# Mutations in a nanobody against a Dabb family protein

The target is a Dabb family protein from Mycobacteriales.

Target sequence: MIKHVVAFKFRSEISDLDQQYIFAALNSFPDDYPTMRNWTLAPNSSNRDDTMSHAFIVEFDTRADLDAYLTGAAHEKFVQEVWRPAVKTQIIVTLESVGSIADSE

Starting nanobody, numbered sequentially: QVQLQESGGGLVQAGGSLRLSCTYSGQTYRILRIGWFRQAPGKERETVATIKMLLGGTQYADAVKGRFTISRDNAKDTVYLEMNSLKPEDTAVYYCASLDGFKPTNIFDNWGQGTQVTVSS

Predicted complex (target, then binder):
Amino acid sequence: MIKHVVAFKFRSEISDLDQQYIFAALNSFPDDYPTMRNWTLAPNSSNRDDTMSHAFIVEFDTRADLDAYLTGAAHEKFVQEVWRPAVKTQIIVTLESVGSIADSE
Amino acid sequence: QVQLQESGGGLVQAGGSLRLSCTYSGQTYRILRIGWFRQAPGKERETVATIKMLLGGTQYADAVKGRFTISRDNAKDTVYLEMNSLKPEDTAVYYCASLDGFKPTNIFDNWGQGTQVTVSS
Repeated sequence: MIKHVVAFKFRSEISDLDQQYIFAALNSFPDDYPTMRNWTLAPNSSNRDDTMSHAFIVEFDTRADLDAYLTGAAHEKFVQEVWRPAVKTQIIVTLESVGSIADSE
Repeated sequence: QVQLQESGGGLVQAGGSLRLSCTYSGQTYRILRIGWFRQAPGKERETVATIKMLLGGTQYADAVKGRFTISRDNAKDTVYLEMNSLKPEDTAVYYCASLDGFKPTNIFDNWGQGTQVTVSS
């Protein structure tokens, strides 16, 4: 199980309408990438840290499924034409399960 | 899918103005760019202007710079081509087309029916 987490904040010039357009595009990803599981996109509701305004979280069964998404030409086009121009800052983490102490890996 | 519908064509005198509209519908979040293209009889279709759906970045053919303006109104799901200082050589069928951001290709592969613009001398 691979969890891919992206927390982000839009650039100040991105209008509310353009933000909604990007949210609709992001929320359509599971329809275009059937290997995606448990897709979540939500605003940051923390009262302790508001550095990032939103995050999305998605799971893949394998590293290969994640890599196919990340390296695909369609993903790269979206990143270059939409994401990088719109996003001021982001933190990206990719999480993999570790075995329990009893099962040790 | 995405559907495109052009309107606003017609007959106009040289030096006149016309505004074309391209209304888009369907899976509109897939649209990365919309462009206006034109084809005169016996000529190849050529790019007139394009707009990015996010942030509104525009490009224009040299022949129309300073005379034509592409813009969008996302609240009405419409892209406009405002054409000023029209010349007889602007006479053509004008098409709007969209570029799908979720396909690996970088081509406009979805086209409207076209609208005739005729500029008389």

All structures and effects on binding described here are a model's predictions, not measurements.

## Mutant 1: p.Leu99Lys and p.Gly101Arg

According to the prediction, this mutant binds far worse than the starting design, which remains the running best. In the nanobody's CDR3, Leu99 grazes the target's Lys77, and Gly101 lies close to target Ala74 and Lys77. Adding positive charges beside a lysine could cause repulsion, but the mutant cannot be placed reliably, so its contacts are unknown.

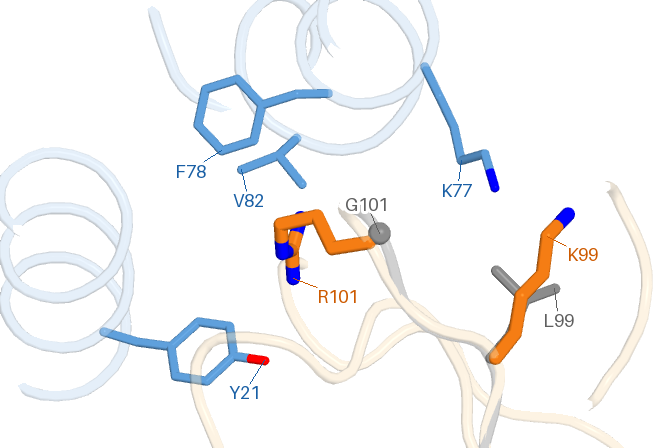
p.Leu99Lys and p.Gly101Arg laid onto the earlier pose near target Tyr21, Lys77, Phe78 and Val82, with old side chains gray, new ones orange and target residues blue. In every panel, a dashed line is a polar contact in that particular model; the text goes by what most predictions agree on, which may be fewer bonds.

## Mutant 2: p.Leu54Pro and p.Pro104Ser

This pair is dropped, with weaker predicted binding than the running best. Leu54 in CDR2 rests against the target's Asp18, Ile22 and Val82, and Pro104 in CDR3 against target Ala73. The new binding geometry is uncertain. Losing leucine's nonpolar reach could matter, as could stiffening one loop while loosening another.

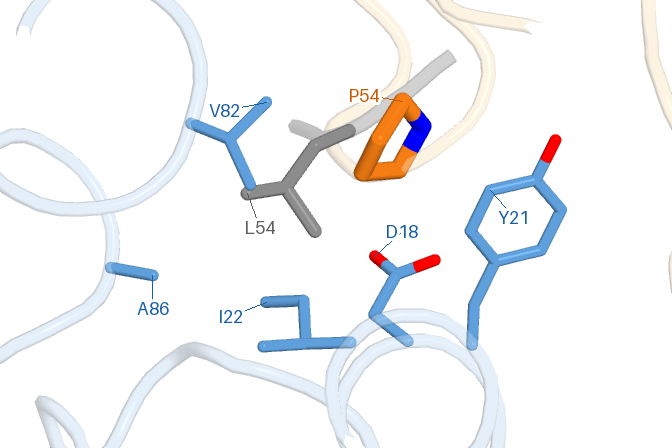
p.Leu54Pro near target Asp18, Tyr21, Ile22 and Val82.

## Mutant 3: p.Leu32Asn and p.Asn106Gln

Applied together, these mutations yield a much looser predicted binder and are discarded. Leu32 in CDR1 lies against the target's Lys77 and Glu81, whereas Asn106 in CDR3 only brushes that lysine. Charged side chains have nonpolar stems that leucine can cover, and the polar asparagine may do this poorly. With two changes and no dependable modelled complex, that remains an inference.

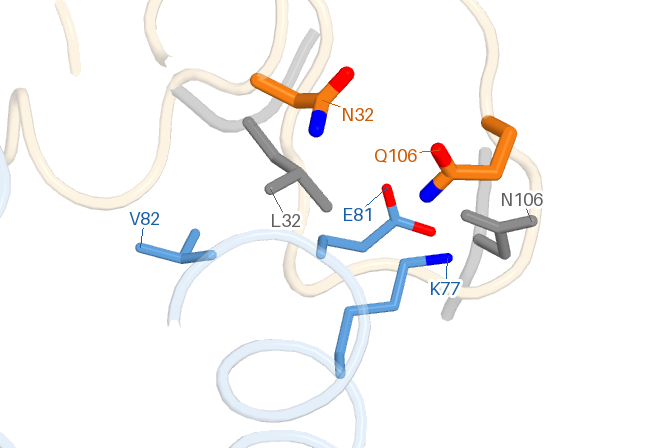
p.Leu32Asn and p.Asn106Gln near target Lys77, Glu81 and Val82.

## Mutant 4: p.Lys52Asn and p.Leu99Trp

Judged by the model, this mutant may well bind less tightly than the running best, and it is set aside. Lys52 in CDR2 forms a salt bridge with the target's Glu81, which neutral asparagine cannot reproduce. Tryptophan meanwhile adds bulk at CDR3 position 99, beside target Lys77. Either could contribute, and the new contacts are unresolved.

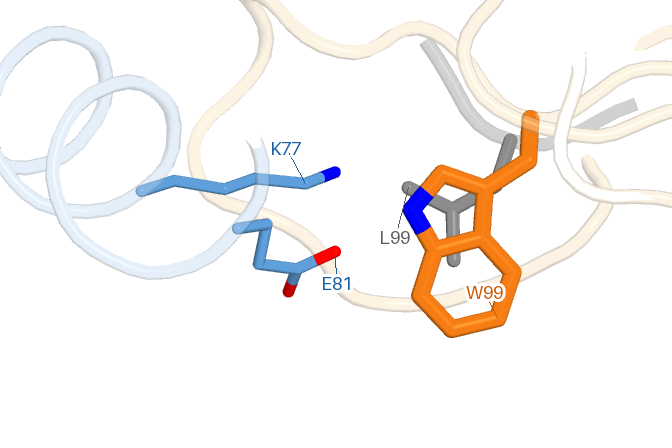
p.Leu99Trp near target Lys77 and Glu81.

## Mutant 5: p.Asn106Trp

The prediction has this mutant binding worse than the running best, so it is not kept. Asn106 in CDR3 makes only glancing contact with the target's Lys77. Tryptophan offers far more surface, but the model finds no convincing placement for the mutant. The loop in its present form may not accommodate the ring.

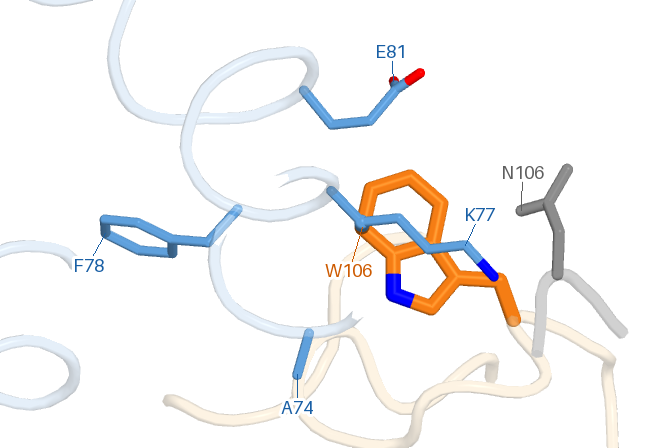
p.Asn106Trp near target Ala74, Lys77, Phe78 and Glu81.

## Mutant 6: p.Asn106Val

The valine mutant is also dropped, as it is expected to bind worse. Valine is compact, so bulk alone cannot account for both results at this CDR3 position. Asparagine may help shape the loop in this background, but its slight contact with target Lys77 explains little, and the mutant's orientation is uncertain.

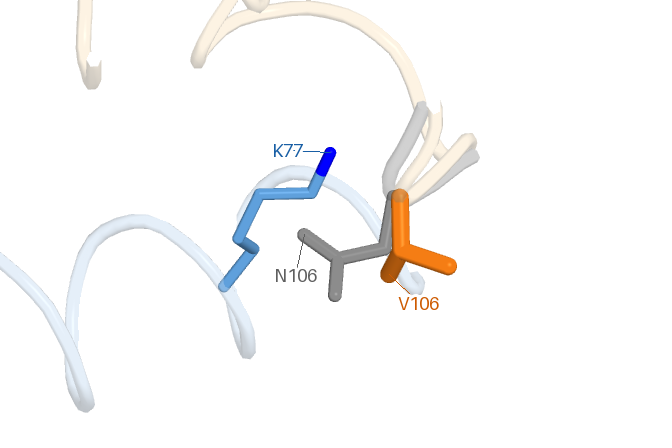
p.Asn106Val laid onto the earlier pose near target Lys77.

## Mutant 7: p.Leu54Phe

Applied to this nanobody, p.Leu54Phe yields a predicted binder about equivalent to the running best, and leucine stays. The CDR2 phenylalanine keeps leucine's contacts with the target's Ile22 and Val82 and exchanges Asp18 for Tyr21. The nanobody's Lys52 also gains a hydrogen bond to the backbone of target Glu81. This largely nonpolar patch appears to accept either side chain, with no clear reward for the larger one.

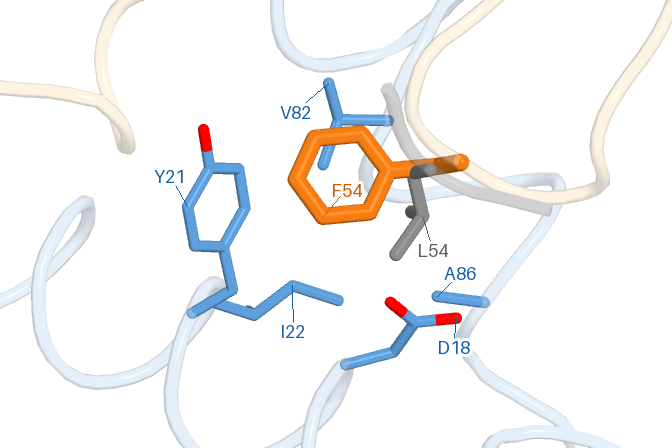
p.Leu54Phe near target Asp18, Tyr21, Ile22 and Val82.

## Mutant 8: p.Ile31Tyr and p.Leu99Tyr

On the computed evidence, this mutant may well bind less tightly than the running best, and it goes no further. Ile31 in CDR1 hydrogen-bonds through its backbone to the target's Tyr21, and Leu99 in CDR3 sits near target Lys77. Tyrosine retains the backbone atoms, so any harm at position 31 may be indirect, through crowding or a shifted loop. No reliable complex emerges to test this.

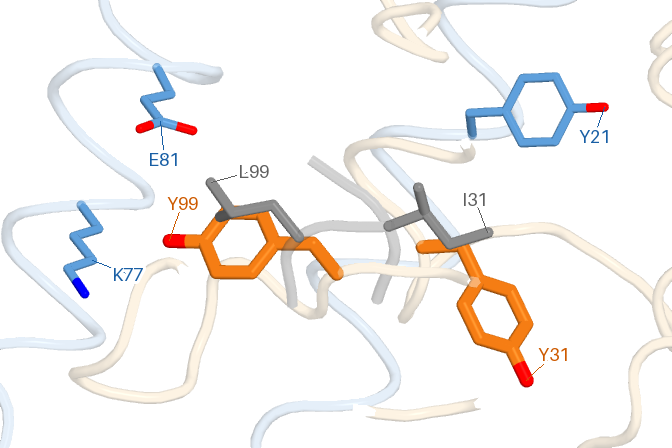
p.Ile31Tyr and p.Leu99Tyr near target Tyr21, Lys77 and Glu81.

## Mutant 9: p.Leu55Ser

According to the prediction, p.Leu55Ser binds worse than the running best, and leucine is retained. Leu55 in CDR2 nestles against the target's Ile14, in a loop, and Pro85, in a helix. Serine is short and polar and probably cannot cover these nonpolar partners, although the mutant's own contacts are undetermined.

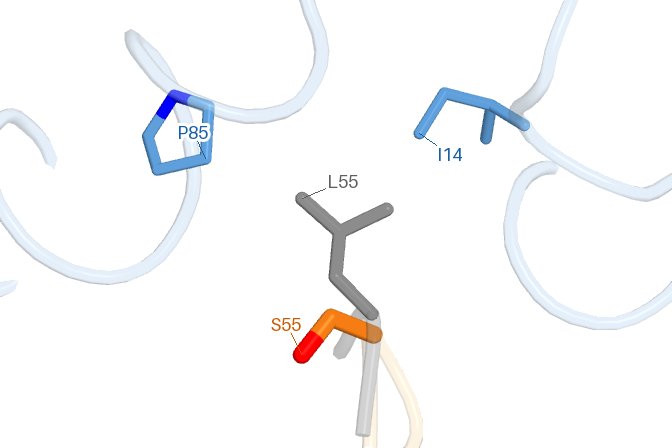
p.Leu55Ser near target Ile14 and Pro85.

## Mutant 10: p.Arg33Pro

This mutant is rejected, with weaker computed binding. Arg33 in CDR1 joins the nanobody's Lys52 in pairing with the target's Glu81. Proline removes that charge and also constrains the backbone. The model cannot settle on an arrangement, so a lost salt bridge and a distorted nanobody are both plausible causes.

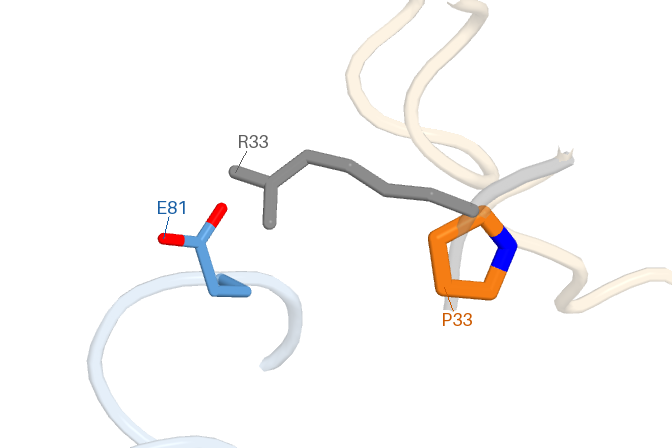
p.Arg33Pro laid onto the earlier pose near target Glu81.

## Mutant 11: p.Lys52Arg and p.Thr105Gly

Together, these mutations yield a tighter predicted binder, which becomes the running best. Arg52 in CDR2 preserves the salt bridge with the target's Glu81 and adds a hydrogen bond to that residue's backbone, as suits a guanidinium group with several donors. Gly105 in CDR3 keeps threonine's backbone hydrogen bond to target Lys77, while the nanobody's Leu55 loses touch with target Pro85. Arginine makes the visible gain, but glycine may also help by freeing the loop, and neither is tested separately.

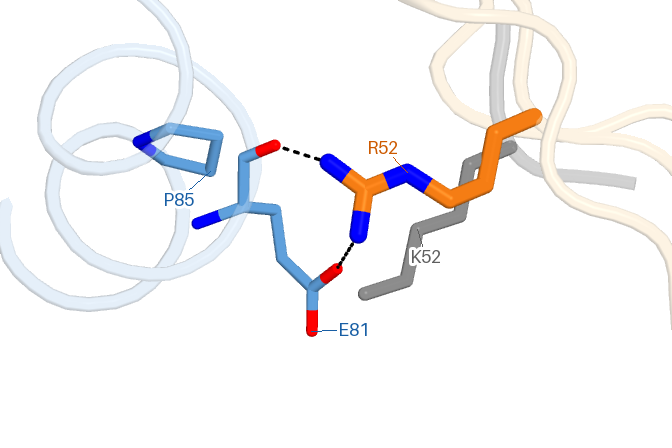
p.Lys52Arg near target Glu81 and Pro85.

## Mutant 12: p.Asn106Trp with Arg52 and Gly105 in place

Taken alone, p.Asn106Trp is predicted to bind far less tightly than the new running best, and it is discarded. Asn106 still only skims the target's Lys77, and the tryptophan mutant again has no trustworthy placement. A flexible glycine next door in CDR3 is apparently not enough to accommodate it.

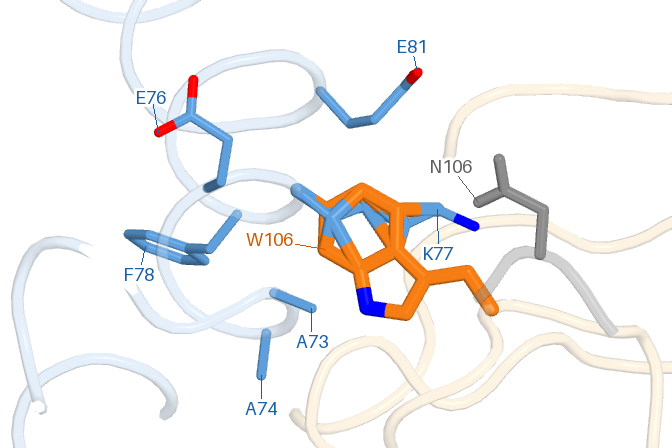
p.Asn106Trp near target Ala74, Glu76, Lys77 and Glu81.

## Mutant 13: p.Gly101Arg

The model predicts far worse binding for this mutant, and Gly101 stays. This CDR3 glycine lies just within reach of the target's Ala74 and Lys77. The mutant's contacts cannot be established, but arginine would bring a long, charged side chain toward that lysine and its nonpolar neighbours. The result suggests that this mutation could suffice to explain the loss in mutant 1.

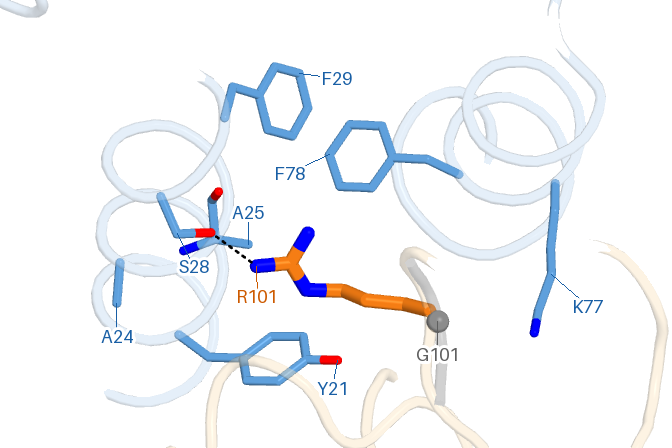
p.Gly101Arg near target Tyr21, Phe29, Lys77 and Phe78.

## Mutant 14: p.Arg30Thr and p.Gly105Leu

This pair is dropped, since it is expected to bind worse than the running best. Arg30 in CDR1 forms a salt bridge with the target's Asp32, whereas threonine finds no lasting partner. The nanobody's framework Arg72 also loses its bridge to target Asp18. Leu105 in CDR3 maintains the backbone hydrogen bond to target Lys77. The lost charge pairing is the more evident explanation, though leucine could also strain the loop.

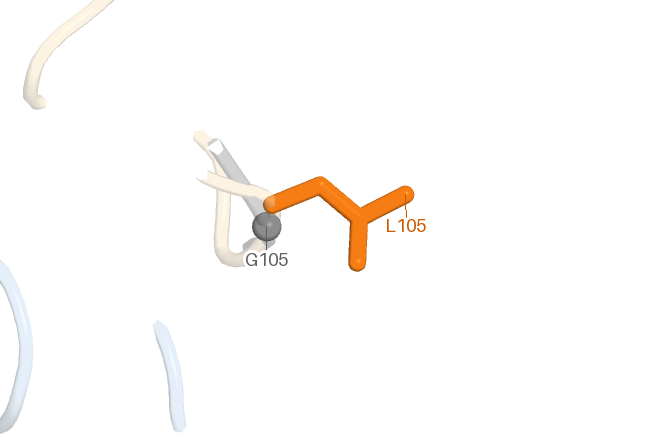
p.Gly105Leu, with no target residue close enough to be drawn.

## Mutant 15: p.Arg52Tyr and p.Leu54Phe

Applied to the running best, these CDR2 mutations yield a looser predicted binder and are not adopted. Tyr52 touches and hydrogen-bonds to the target's Glu81 but cannot replace arginine's salt bridge. The nanobody's Arg33 loses its bridge to Glu81 too, and its Met53 parts from target Tyr21. Phe54 meets target Tyr21, Ile22 and Val82, as in mutant 7. Because that change made little difference in the earlier background, suspicion falls on the loss of positive charge around Glu81.

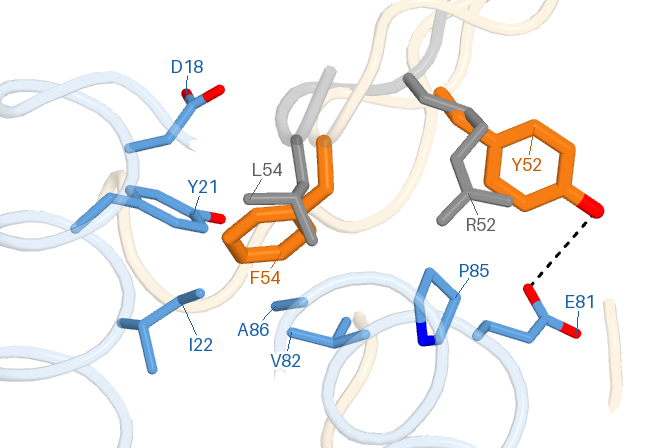
p.Arg52Tyr and p.Leu54Phe near target Tyr21, Ile22, Glu81 and Val82.

## Mutant 16: p.Gly101Leu

Taken alone, p.Gly101Leu may well bind more tightly, according to the model, and it becomes the running best. Where glycine merely approaches the target's Ala74 and Lys77, the CDR3 leucine reaches target Phe78 and Val82. The gain comes even though the nanobody's Leu32 loses contact with target Lys77, and its Arg72 loses the bridge to target Asp18. Leucine probably fills a vacant hydrophobic space, which would also explain why charged arginine fares badly here.

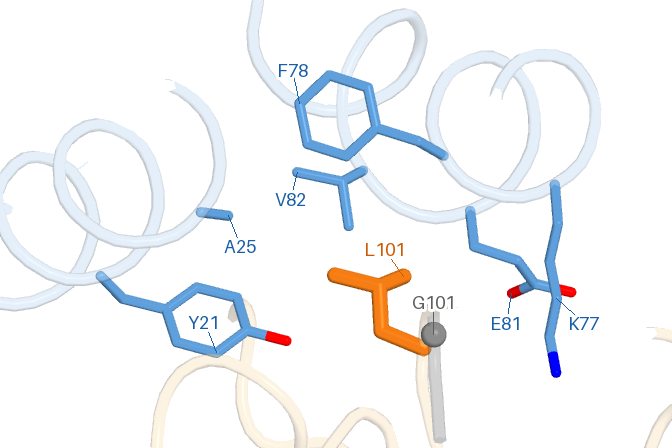
p.Gly101Leu near target Tyr21, Lys77, Phe78 and Val82.

## Mutant 17: p.Tyr29Lys and p.Leu99Arg

According to the prediction, this mutant binds far worse than the running best, and it is abandoned. Tyr29 in CDR1 lies across the target's Ala24, Ala25 and Ser28, small helical residues that suit a flat ring. Lysine gives up that broad face, while arginine at CDR3 position 99 adds positive charge near target Lys77. No credible complex is available to separate the effects.

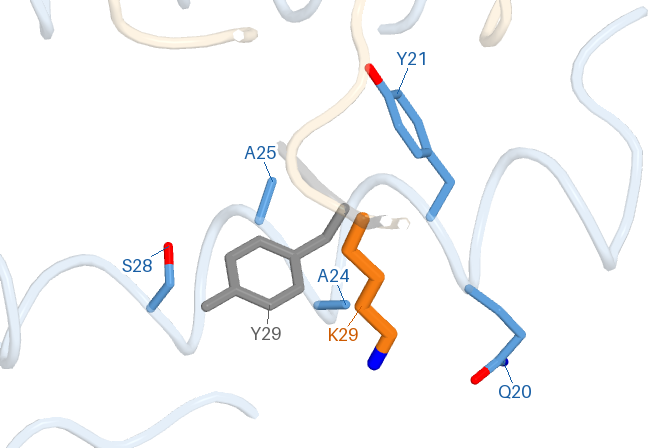
p.Tyr29Lys laid onto the earlier pose near target Tyr21, Ala24, Ala25 and Ser28.

## Mutant 18: p.Lys103Arg and p.Asn106Trp

This CDR3 pair is kept as the new running best, with stronger predicted binding. Arg103 preserves lysine's backbone hydrogen bond to the target's Lys77. Trp106 spreads over target Lys77, Gln80 and Glu81, where asparagine only grazes Lys77 and Glu81.

Neighbouring contacts shift as well. The nanobody's Leu32 regains target Lys77, its Leu101 trades target Val82 for Phe29 and Ala74, and its Phe102 leaves target Ala25. Since tryptophan alone lowers predicted binding in both earlier backgrounds, its fit here probably depends on Leu101, Arg103 or both. Neither new mutation can be credited individually.

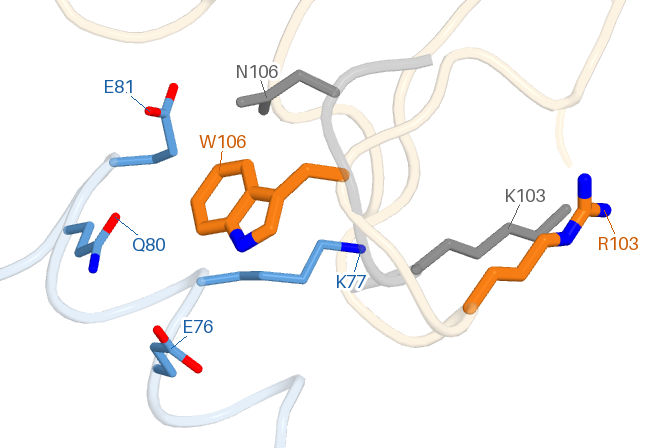
p.Lys103Arg and p.Asn106Trp near target Glu76, Lys77, Gln80 and Glu81.

## Mutant 19: p.Leu32Phe and p.Met53Phe

Together, these mutations yield a far looser predicted binder and are discarded. Leu32 in CDR1 fits against the target's Lys77 and Glu81, and Met53 in CDR2 against target Tyr21. Both replacements stay hydrophobic, but rigid rings may crowd sites that suit more pliable side chains. The mutant's position on the target is too uncertain to confirm this.

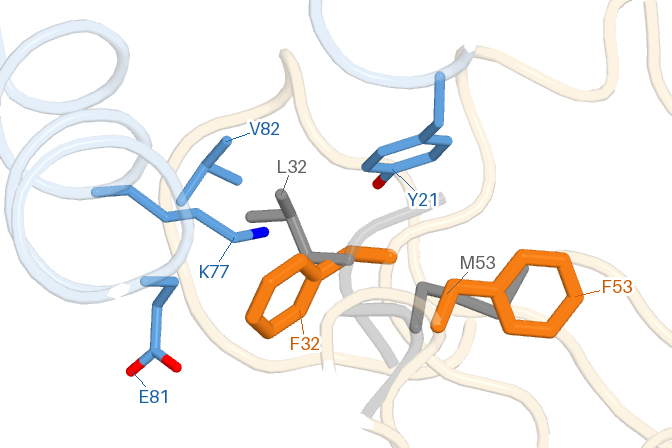
p.Leu32Phe and p.Met53Phe near target Tyr21, Lys77, Glu81 and Val82.

## The resulting design

The best design overall is mutant 18, carrying p.Lys52Arg, p.Gly101Leu, p.Lys103Arg, p.Thr105Gly and p.Asn106Trp. It is predicted to bind far better than the starting nanobody, with a confidently modelled interface.

Final sequence: QVQLQESGGGLVQAGGSLRLSCTYSGQTYRILRIGWFRQAPGKERETVATIRMLLGGTQYADAVKGRFTISRDNAKDTVYLEMNSLKPEDTAVYYCASLDLFRPGWIFDNWGQGTQVTVSS

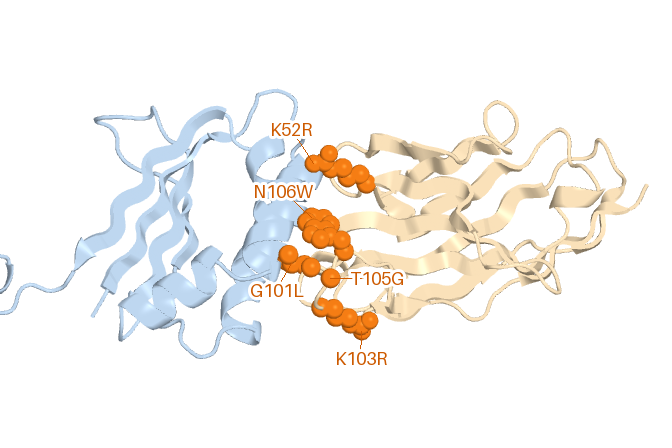
The whole final complex, with the target pale blue, the nanobody pale orange and the side chains that differ from the start as orange spheres.

## What the target wants from a binder

The predictions favor positive side chains facing the acidic residues on the target's helices. The nanobody's Arg33 and Arg52 pair with target Glu81, and its Arg30 with target Asp32. Target Lys77 is instead held by backbone hydrogen bonds from CDR3 residues Asp100, Arg103 and Gly105, so loop shape probably matters as much as side-chain identity there.

They also favor nonpolar coverage. The clearest case is the nanobody's Leu101, which settles against target Phe29, Ala74 and Phe78, next to Phe102. Elsewhere in the nanobody, position 54 accepts leucine or phenylalanine against target Ile22 and Val82, Leu55 covers target Ile14, and Tyr29 lies over target Ala24, Ala25 and Ser28. Leu32 and Trp106 cover target Lys77 and Glu81, although tryptophan is favored only in the company of Leu101 and Arg103.

The predictions argue against arginine at nanobody position 101, serine at 55 and proline at 33. Removing the charge at 30 or 52, or replacing Tyr29, Leu32 or Leu99, also looks unfavorable, but that evidence comes entirely from paired mutations and is less certain.